The target was Helper of Tim protein 13, a small protein from the yeast family Saccharomycetaceae.

Target sequence: MEKAQIYGKLVDKESRCEHWHGPLDVIALRFKCCNGYYACYECHQELVPHVTERYNINDETVPLVICGVCKLEMSFAAYSDSLQCPNCRSQFNPGCKLHYDMYFMKDDEPENLR

The site combined short helices bearing hydrophobic and acidic side chains with neighbouring loops, one of them rich in histidine. A 72-residue minibinder faced it with two helices.

Starting binder sequence: QNHKMNTPYTEHEFQGYARMFRYMAEKTLREFGRRRMMRIMRRRAREYYDALGSEALYQELLKIIEEVAALQ

Predicted complex (target, then binder):
Amino acid sequence: MEKAQIYGKLVDKESRCEHWHGPLDVIALRFKCCNGYYACYECHQELVPHVTERYNINDETVPLVICGVCKLEMSFAAYSDSLQCPNCRSQFNPGCKLHYDMYFMKDDEPENLR
Amino acid sequence: QNHKMNTPYTEHEFQGYARMFRYMAEKTLREFGRRRMMRIMRRRAREYYDALGSEALYQELLKIIEEVAALQ
């Protein structure tokens, strides 16, 4: 099975890293600056020297999230719709929603609009 | 005891949320300044509380806001 590469300070084969390794911490996210999947924001910040650039959260020209269990790549919309992998049914950590704007841009950032 | 995550979070996860919140606050300070950062991040701290139900984390996040505001 061909698999996309997941980068990070990984502690297992399912995208758990030194920063986030609970049972549901099984996704990685695509960063625009290097077009790579990293297990978390901190993994990216610690491993690469470049300025972080984010995809727009609604960008569907490339997949933005990968399931660390089965390696299915998906849009943010598909990921966020059920917080469960549509291929392998692994559950995703719902707490990640608290950090989405560190990973992706939104078109209408509430605090930026006035 | 209203809404709980399916898996209870751990001390490691507590520290993870606090670290990410600090990154967000520092970024917001740089982009918008102290007053706007404090307003934005107080709202976000309530979002963490609504999602996770942790008073201890909420108080830590409020403390982080004050610390970042002092960096000026």
């Amino acid at each position: 099975m061909e698999k996309a590469q997941i980068y990070g300070k990984l502690v297992d084969k399912e995208s758990r890293c030194e920063h986030w390794h609970g049972p549901l911490d099984v996704i990685a996210l695509r960063f625009k600056c290097c077009n790579g999947y990293y297990a978390c924001y901190e993994c990216h910040q610690e491993l690469v020297p470049h300025v972080t650039e984010r995809y727009n959260i609604n960008d569907e020209t490339v997949p933005l999230v990968i399931c660390g269990v089965c390696k299915l790549e998906m849009s943010f919309a598909a990921y966020s719709d059920s917080l469960q992998c549509p291929n392998c049914r692994s559950q995703f950590n719902p707490g990640c929603k608290l950090h989405y704007d560190m990973y992706f841009m939104k078109d209408d950032e509430p605090e930026n609009l006035r | 005891q209203n809404h709980k995550m399916n898996t209870p979070y751990t001390e490691h996860e507590f520290q993870g949320y606090a670290r990410m919140f600090r990154y967000m606050a520092e970024k917001t300070l740089r982009e918008f300044g102290r007053r706007r950062m404090m307003r934005i991040m107080r709202r976000r701290a309530r979002e963490y509380y609504d999602a996770l139900g942790s008073e201890a984390l909420y108080q830590e996040l409020l403390k982080i806001i004050e610390e970042v505001a002092a960096l000026q």

All structures and changes in binding described here were computed, and none was measured. Each step mutated the parent sequence, meaning the best binder up to that point, and was compared with it.

The first step, Y17A, lowered computed binding. Tyr17, on binder helix 1, had rested against the target's Trp20, Gly95, Leu98 and His99. With alanine there was no reliable placement of the binder, suggesting that the ring filled a space a methyl group could not.

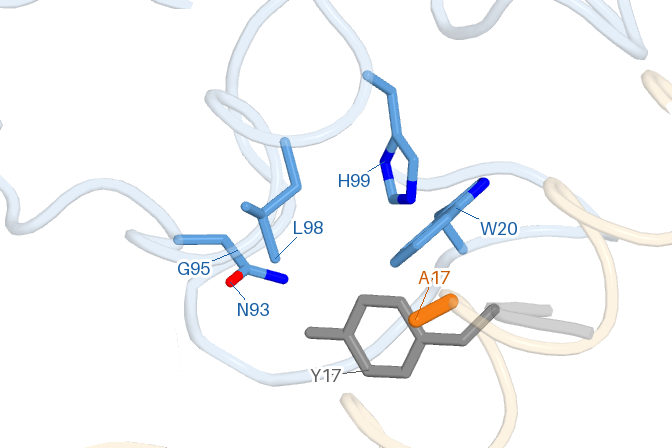
Y17A, with the old side chain in gray, the new one in orange, and target Trp20, Gly95, Leu98 and His99 in blue. These views use one predicted model apiece and draw its polar contacts as dashes; the text goes by what most predictions agree on, which may be fewer bonds.

T7R left predicted binding about level and was not kept. Thr7, in a binder loop, had no consistent partner, whereas arginine reached target Pro94. Binder Met24 also met target His99, but binder His12 stopped packing against target His19, so the gains and the loss may have cancelled.

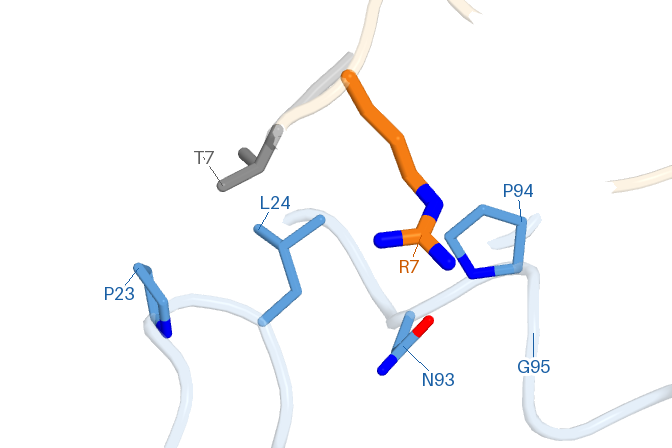
T7R near target Leu24, Asn93 and Pro94.

A51I made no appreciable difference to computed binding, and Ala51 stayed. On binder helix 2, isoleucine kept alanine's contact with target Leu98 and extended to target Lys97. Any benefit was perhaps offset at target His19, which lost a backbone hydrogen bond from binder Arg19 and packing from binder His12.

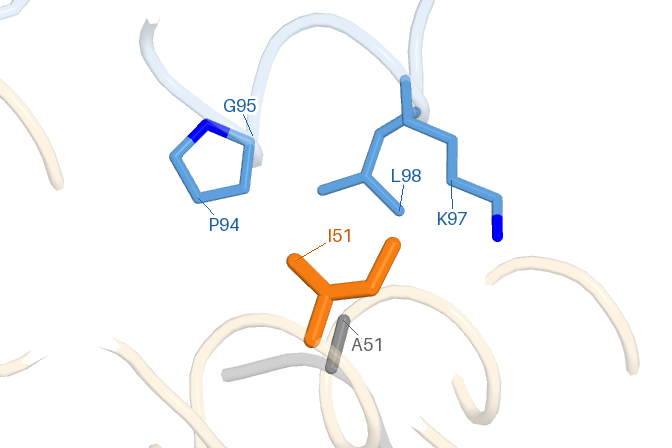
A51I beside target Lys97 and Leu98.

The predicted effect of M20A was strongly negative. Met20, on binder helix 1, had lain against the target's Tyr41, His99 and Met102, and the mutant could not be positioned with confidence. The long, flexible side chain probably anchored the binder between these target helices.

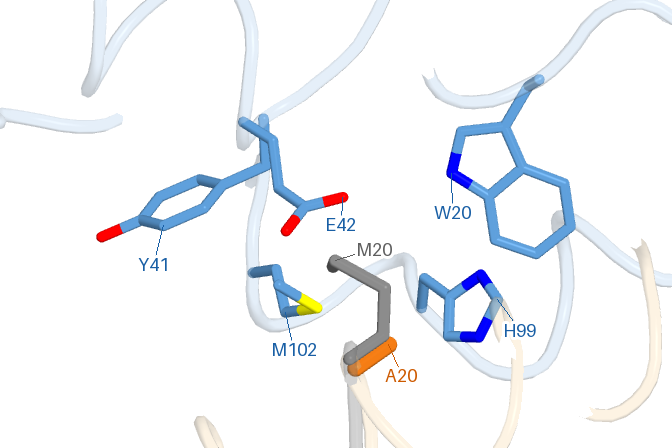
M20A among target Tyr41, His99 and Met102.

M20S was predicted to destabilize the complex, and the bound arrangement was again uncertain. Serine, like alanine, was presumably too short to replace methionine against target Tyr41, His99 and Met102. The contacts did not show why its penalty was smaller than alanine's.

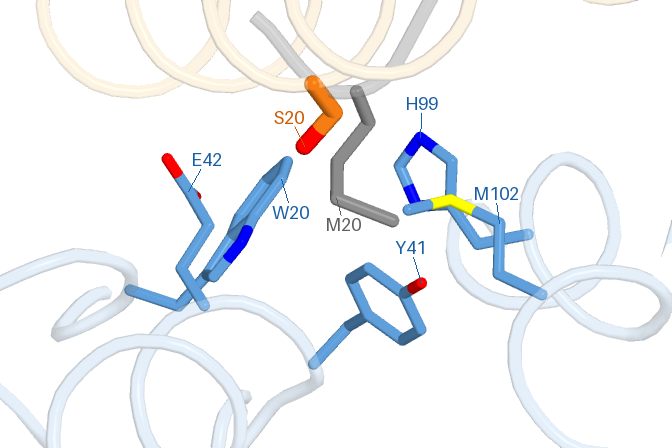
M20S with target Tyr41, His99 and Met102 around it.

With F32Y, the predicted effect was neutral. Phe32, on binder helix 1, had leaned on target Asn112, while tyrosine only grazed target Pro110. The added hydroxyl apparently found no useful partner, and the starting design remained the parent sequence.

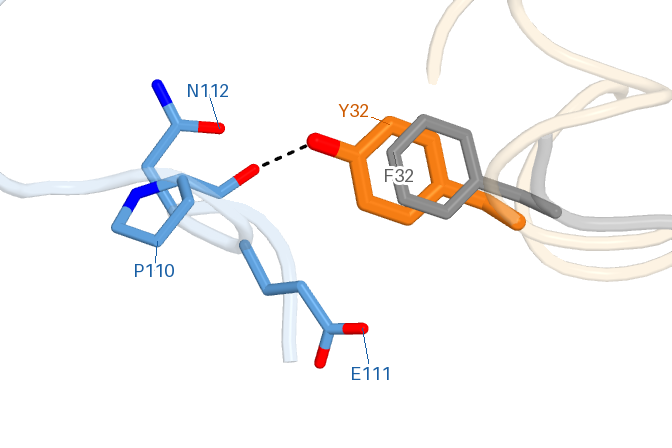
F32Y next to target Pro110, Glu111 and Asn112.

Computed binding held roughly steady after E13D, which was not retained. Glu13, on binder helix 1, sat close to the negative charge of target Asp25, and so did aspartate. Shortening the side chain without changing its charge probably left any repulsion in place.

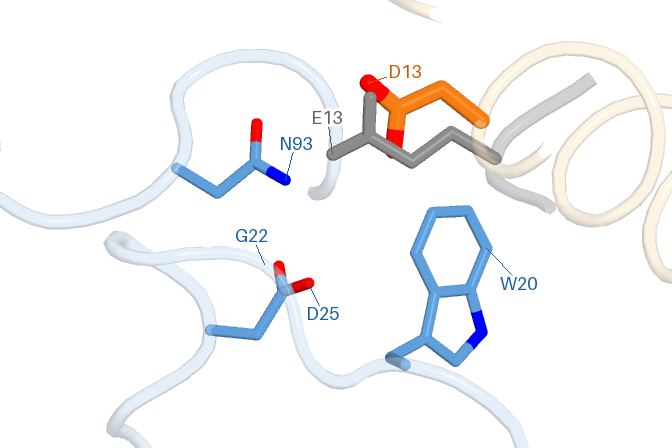
E13D near target Trp20 and Asp25.

Y23L raised computed binding and entered the parent sequence. Tyr23, on binder helix 1, had touched both Tyr41 and Glu42 of the target, whereas leucine touched Tyr41 alone. Binder Met24 gained packing against target His99, and binder His12 lost its packing against target His19. Leucine, which favors helices, may have fitted the aromatic ring without crowding the neighbouring acid.

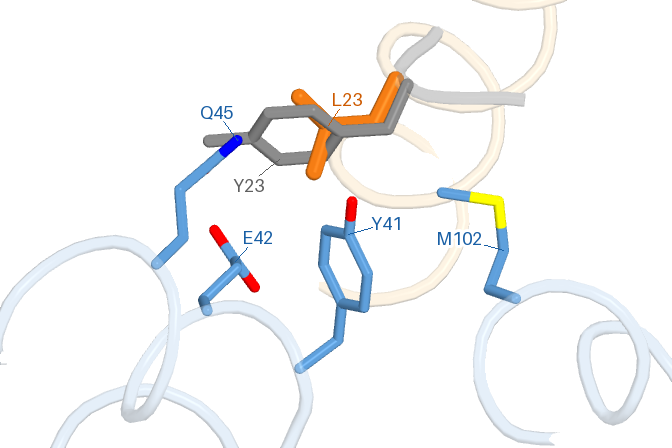
Y23L facing target Tyr41, Glu42 and Gln45.

L23V made the design less likely to bind, by the model, so Leu23 stayed. Valine still met target Tyr41 and, like the earlier tyrosine, also touched target Glu42. Both thus fared worse than leucine despite the extra partner. Valine's branching close to the backbone may also have suited the helix poorly.

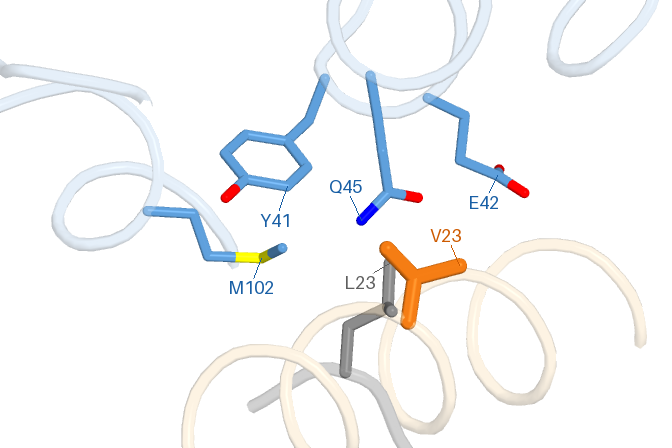
L23V opposite target Tyr41 and Glu42.

R19L had a negative predicted effect. Arg19, on binder helix 1, had packed against target Glu42 and formed a salt bridge with it. Leucine touched target His19 and Glu42 but could not pair with the charge, which was the likely cost.

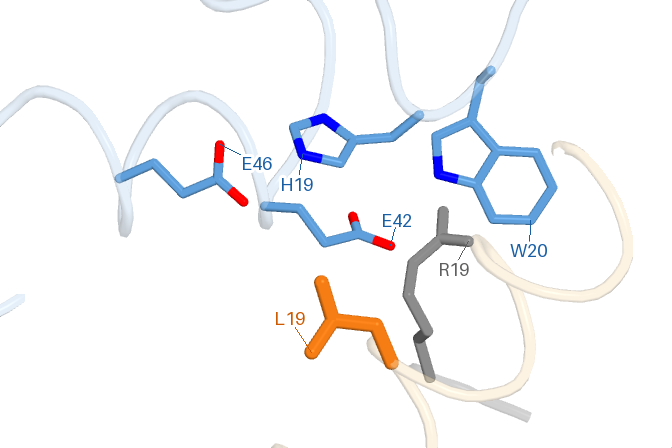
R19L beside target His19 and Glu42.

E31Q was predicted to stabilize the complex and was carried forward with Y23L. Glu31, on binder helix 1, had only brushed target Asn112. Glutamine hydrogen-bonded to the backbone of target Asn112 and Arg114 and lay against Leu113 and Arg114 in the same C-terminal tail. Binder Phe32, Arg39 and Ile40 also engaged target Glu111, and binder Lys27 was no longer near the like charge of target Arg54. An amide can donate hydrogen bonds as well as accept them, which may have let it hold the tail where a carboxylate could not.

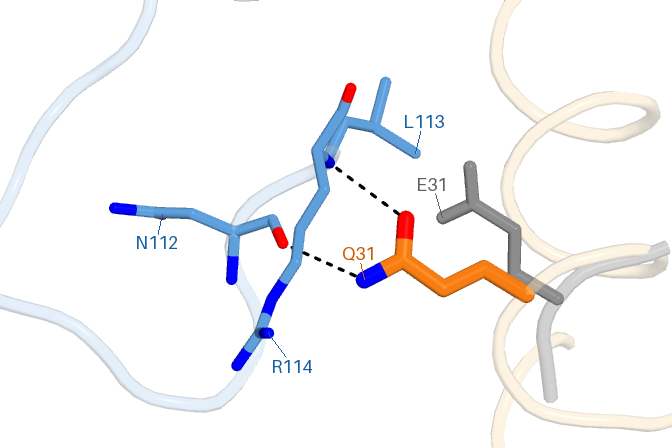
E31Q alongside target Asn112, Leu113 and Arg114.

With Y48H, computed binding went up, and the mutation joined the parent sequence. On binder helix 2, histidine packed against target Leu98 just as tyrosine had, so the local contacts did not explain the gain. Farther away, binder His12 traded a backbone hydrogen bond with target His21 for one with target Glu18. The smaller ring may have let the binder settle differently.

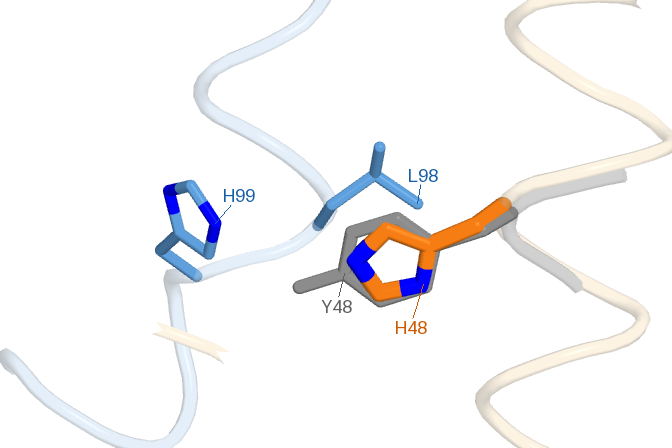
Y48H next to target Leu98 and His99.

Q31K brought computed binding down. Lysine preserved the packing against target Leu113 and Arg114 but lost glutamine's hydrogen bonds to the tail backbone. Both it and binder Lys27 now lay near the positive charge of target Arg54. The neutral amide had outperformed side chains of either charge, probably through those hydrogen bonds, and was kept.

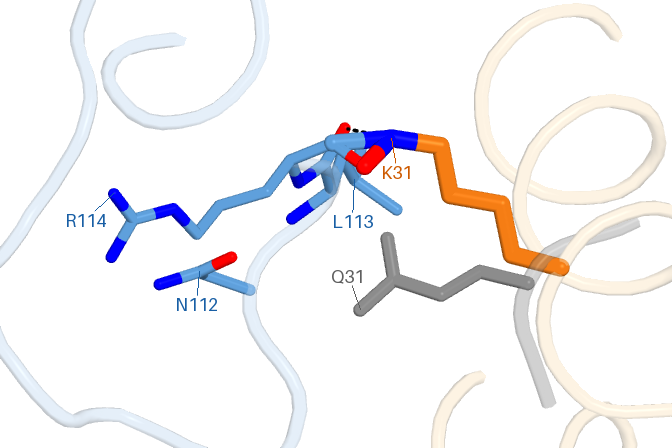
Q31K by target Asn112, Leu113 and Arg114.

By the model, Y17W made binding less likely. Binder Tyr17 had spanned target Trp20, Leu98 and His99, but tryptophan kept only Trp20. Together with the alanine result, this suggested that the position needed a ring of about tyrosine's size and shape to link the target's loop and helix.

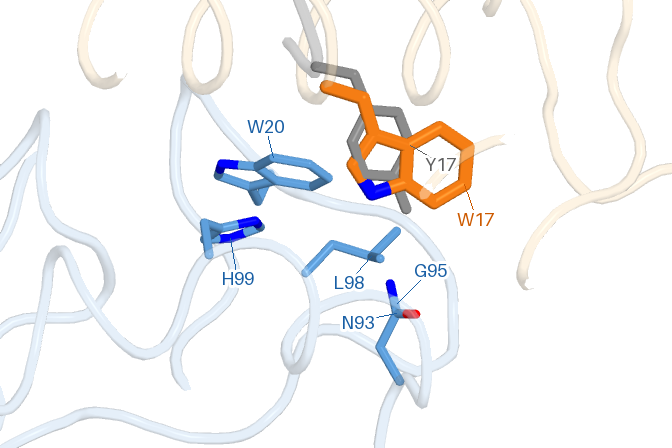
Y17W among target Trp20, Leu98 and His99.

F32W was predicted to destabilize the complex. In the parent sequence, binder Phe32 now rested on target Glu111, whereas tryptophan made no lasting contact. Binder Ile40 and Arg43 lost their hold on Glu111 too, and binder Lys27 left target Leu113. The bulkier ring seemed to unsettle the tail.

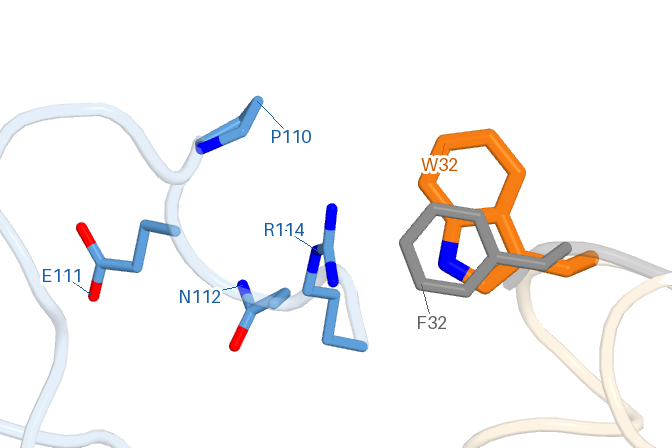
F32W near target Pro110, Glu111, Asn112 and Arg114.

For F32V, the predicted effect was negative, and Phe32 stayed. Valine did not maintain the contact with target Glu111, and binder Gln31 lost its hydrogen bonds to target Asn112 and Arg114. A ring of phenylalanine's size appeared to support the tail best. The similarly sized tyrosine had been tolerated, though before Gln31 was present.

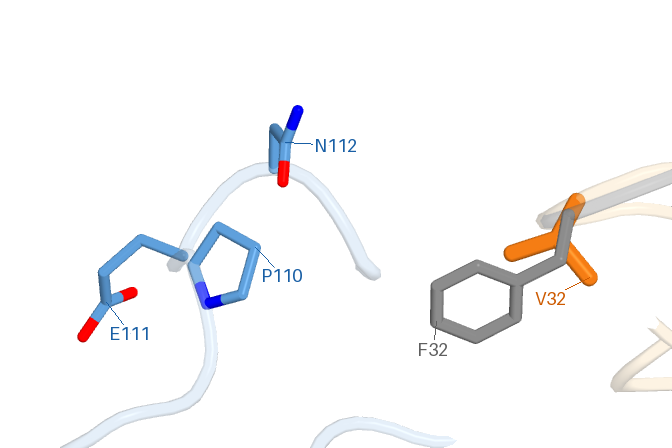
F32V beside target Pro110, Glu111 and Asn112.

Computed binding fell with R43Y. Arg43, on binder helix 2, had formed a salt bridge with target Glu111, while tyrosine found no regular partner. The binder shifted on the target, and its Phe32 and Ile40 also parted from Glu111. The charge pair had probably helped hold that glutamate in position.

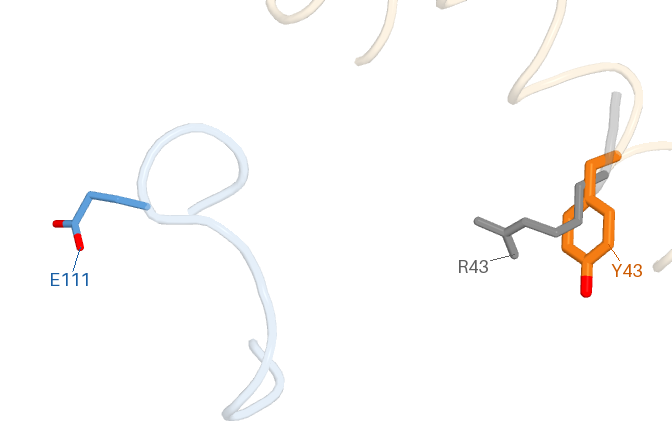
R43Y and target Glu111.

L52M sent computed binding sharply down. On binder helix 2, leucine and methionine both contacted target Leu98, but in the mutant binder Ala51 no longer did. Binder His12 also switched its backbone hydrogen bond from target Glu18 back to His21. Leucine's branched shape may have seated the helix better, although these modest changes did not account for so large a drop.

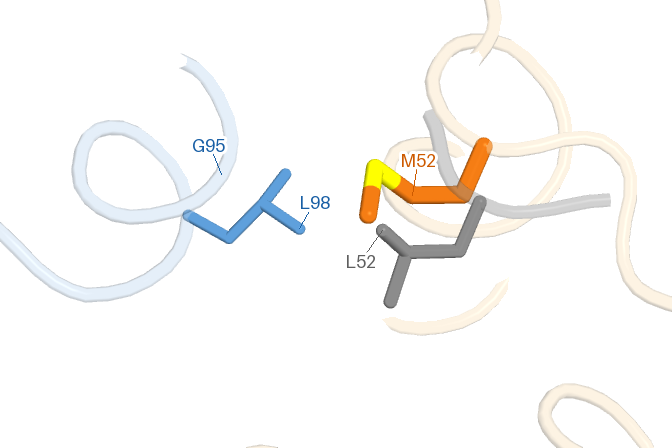
L52M next to target Gly95 and Leu98.

H12Y left the design less likely to bind, by the model, and was not kept. His12, on binder helix 1, had hydrogen-bonded to the backbone of target Glu18 and His19 and packed against target His19 and His21. Tyrosine reached farther along that loop, bonding to the backbone of His21 and Gly22 and to Asp25. These new bonds apparently did not make up for the fit of the smaller ring.

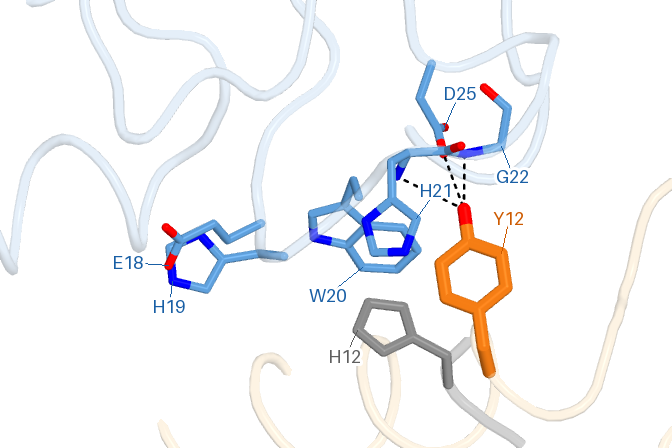
H12Y along target Glu18, His19, His21, Gly22 and Asp25.

The best design of the series carried Y23L/E31Q/Y48H. Its computed binding was far above that of the starting design, and its interface was predicted with confidence.

Final binder sequence: QNHKMNTPYTEHEFQGYARMFRLMAEKTLRQFGRRRMMRIMRRRAREHYDALGSEALYQELLKIIEEVAALQ

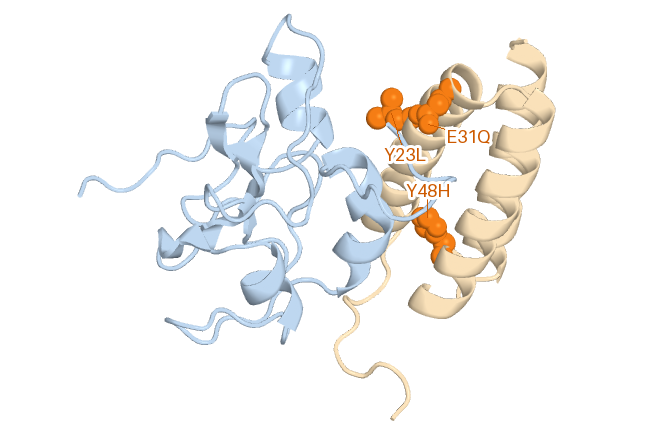
The final complex, with the target in pale blue, the binder in pale orange and the side chains of Y23L/E31Q/Y48H as orange spheres.

Overall, the predictions favored a closely fitted hydrophobic centre. On binder helix 1, this meant the long side chain of Met20 against target Tyr41, His99 and Met102, the ring of Tyr17 across target Trp20, Leu98 and His99, and the aliphatic Leu23 on target Tyr41. On binder helix 2, it meant the compact ring of His48 and the branched Leu52 around target Leu98.

Around that centre, they favored matched polar partners: binder His12 on the backbone of the target's histidine-rich loop, and binder Arg19 and Arg43 paired with target Glu42 and Glu111, respectively. The target's tail was best served by a neutral amide at binder position 31 and a phenylalanine-sized ring at 32. Extra reach at binder positions 7 and 51 brought no predicted gain. The changes to avoid in the binder, by the model, were small side chains at 17 or 20, tryptophan at 17 or 32, valine at 23 or 32, tyrosine at 12, methionine at 52, a charge at 31, and loss of the arginine at 19 or 43.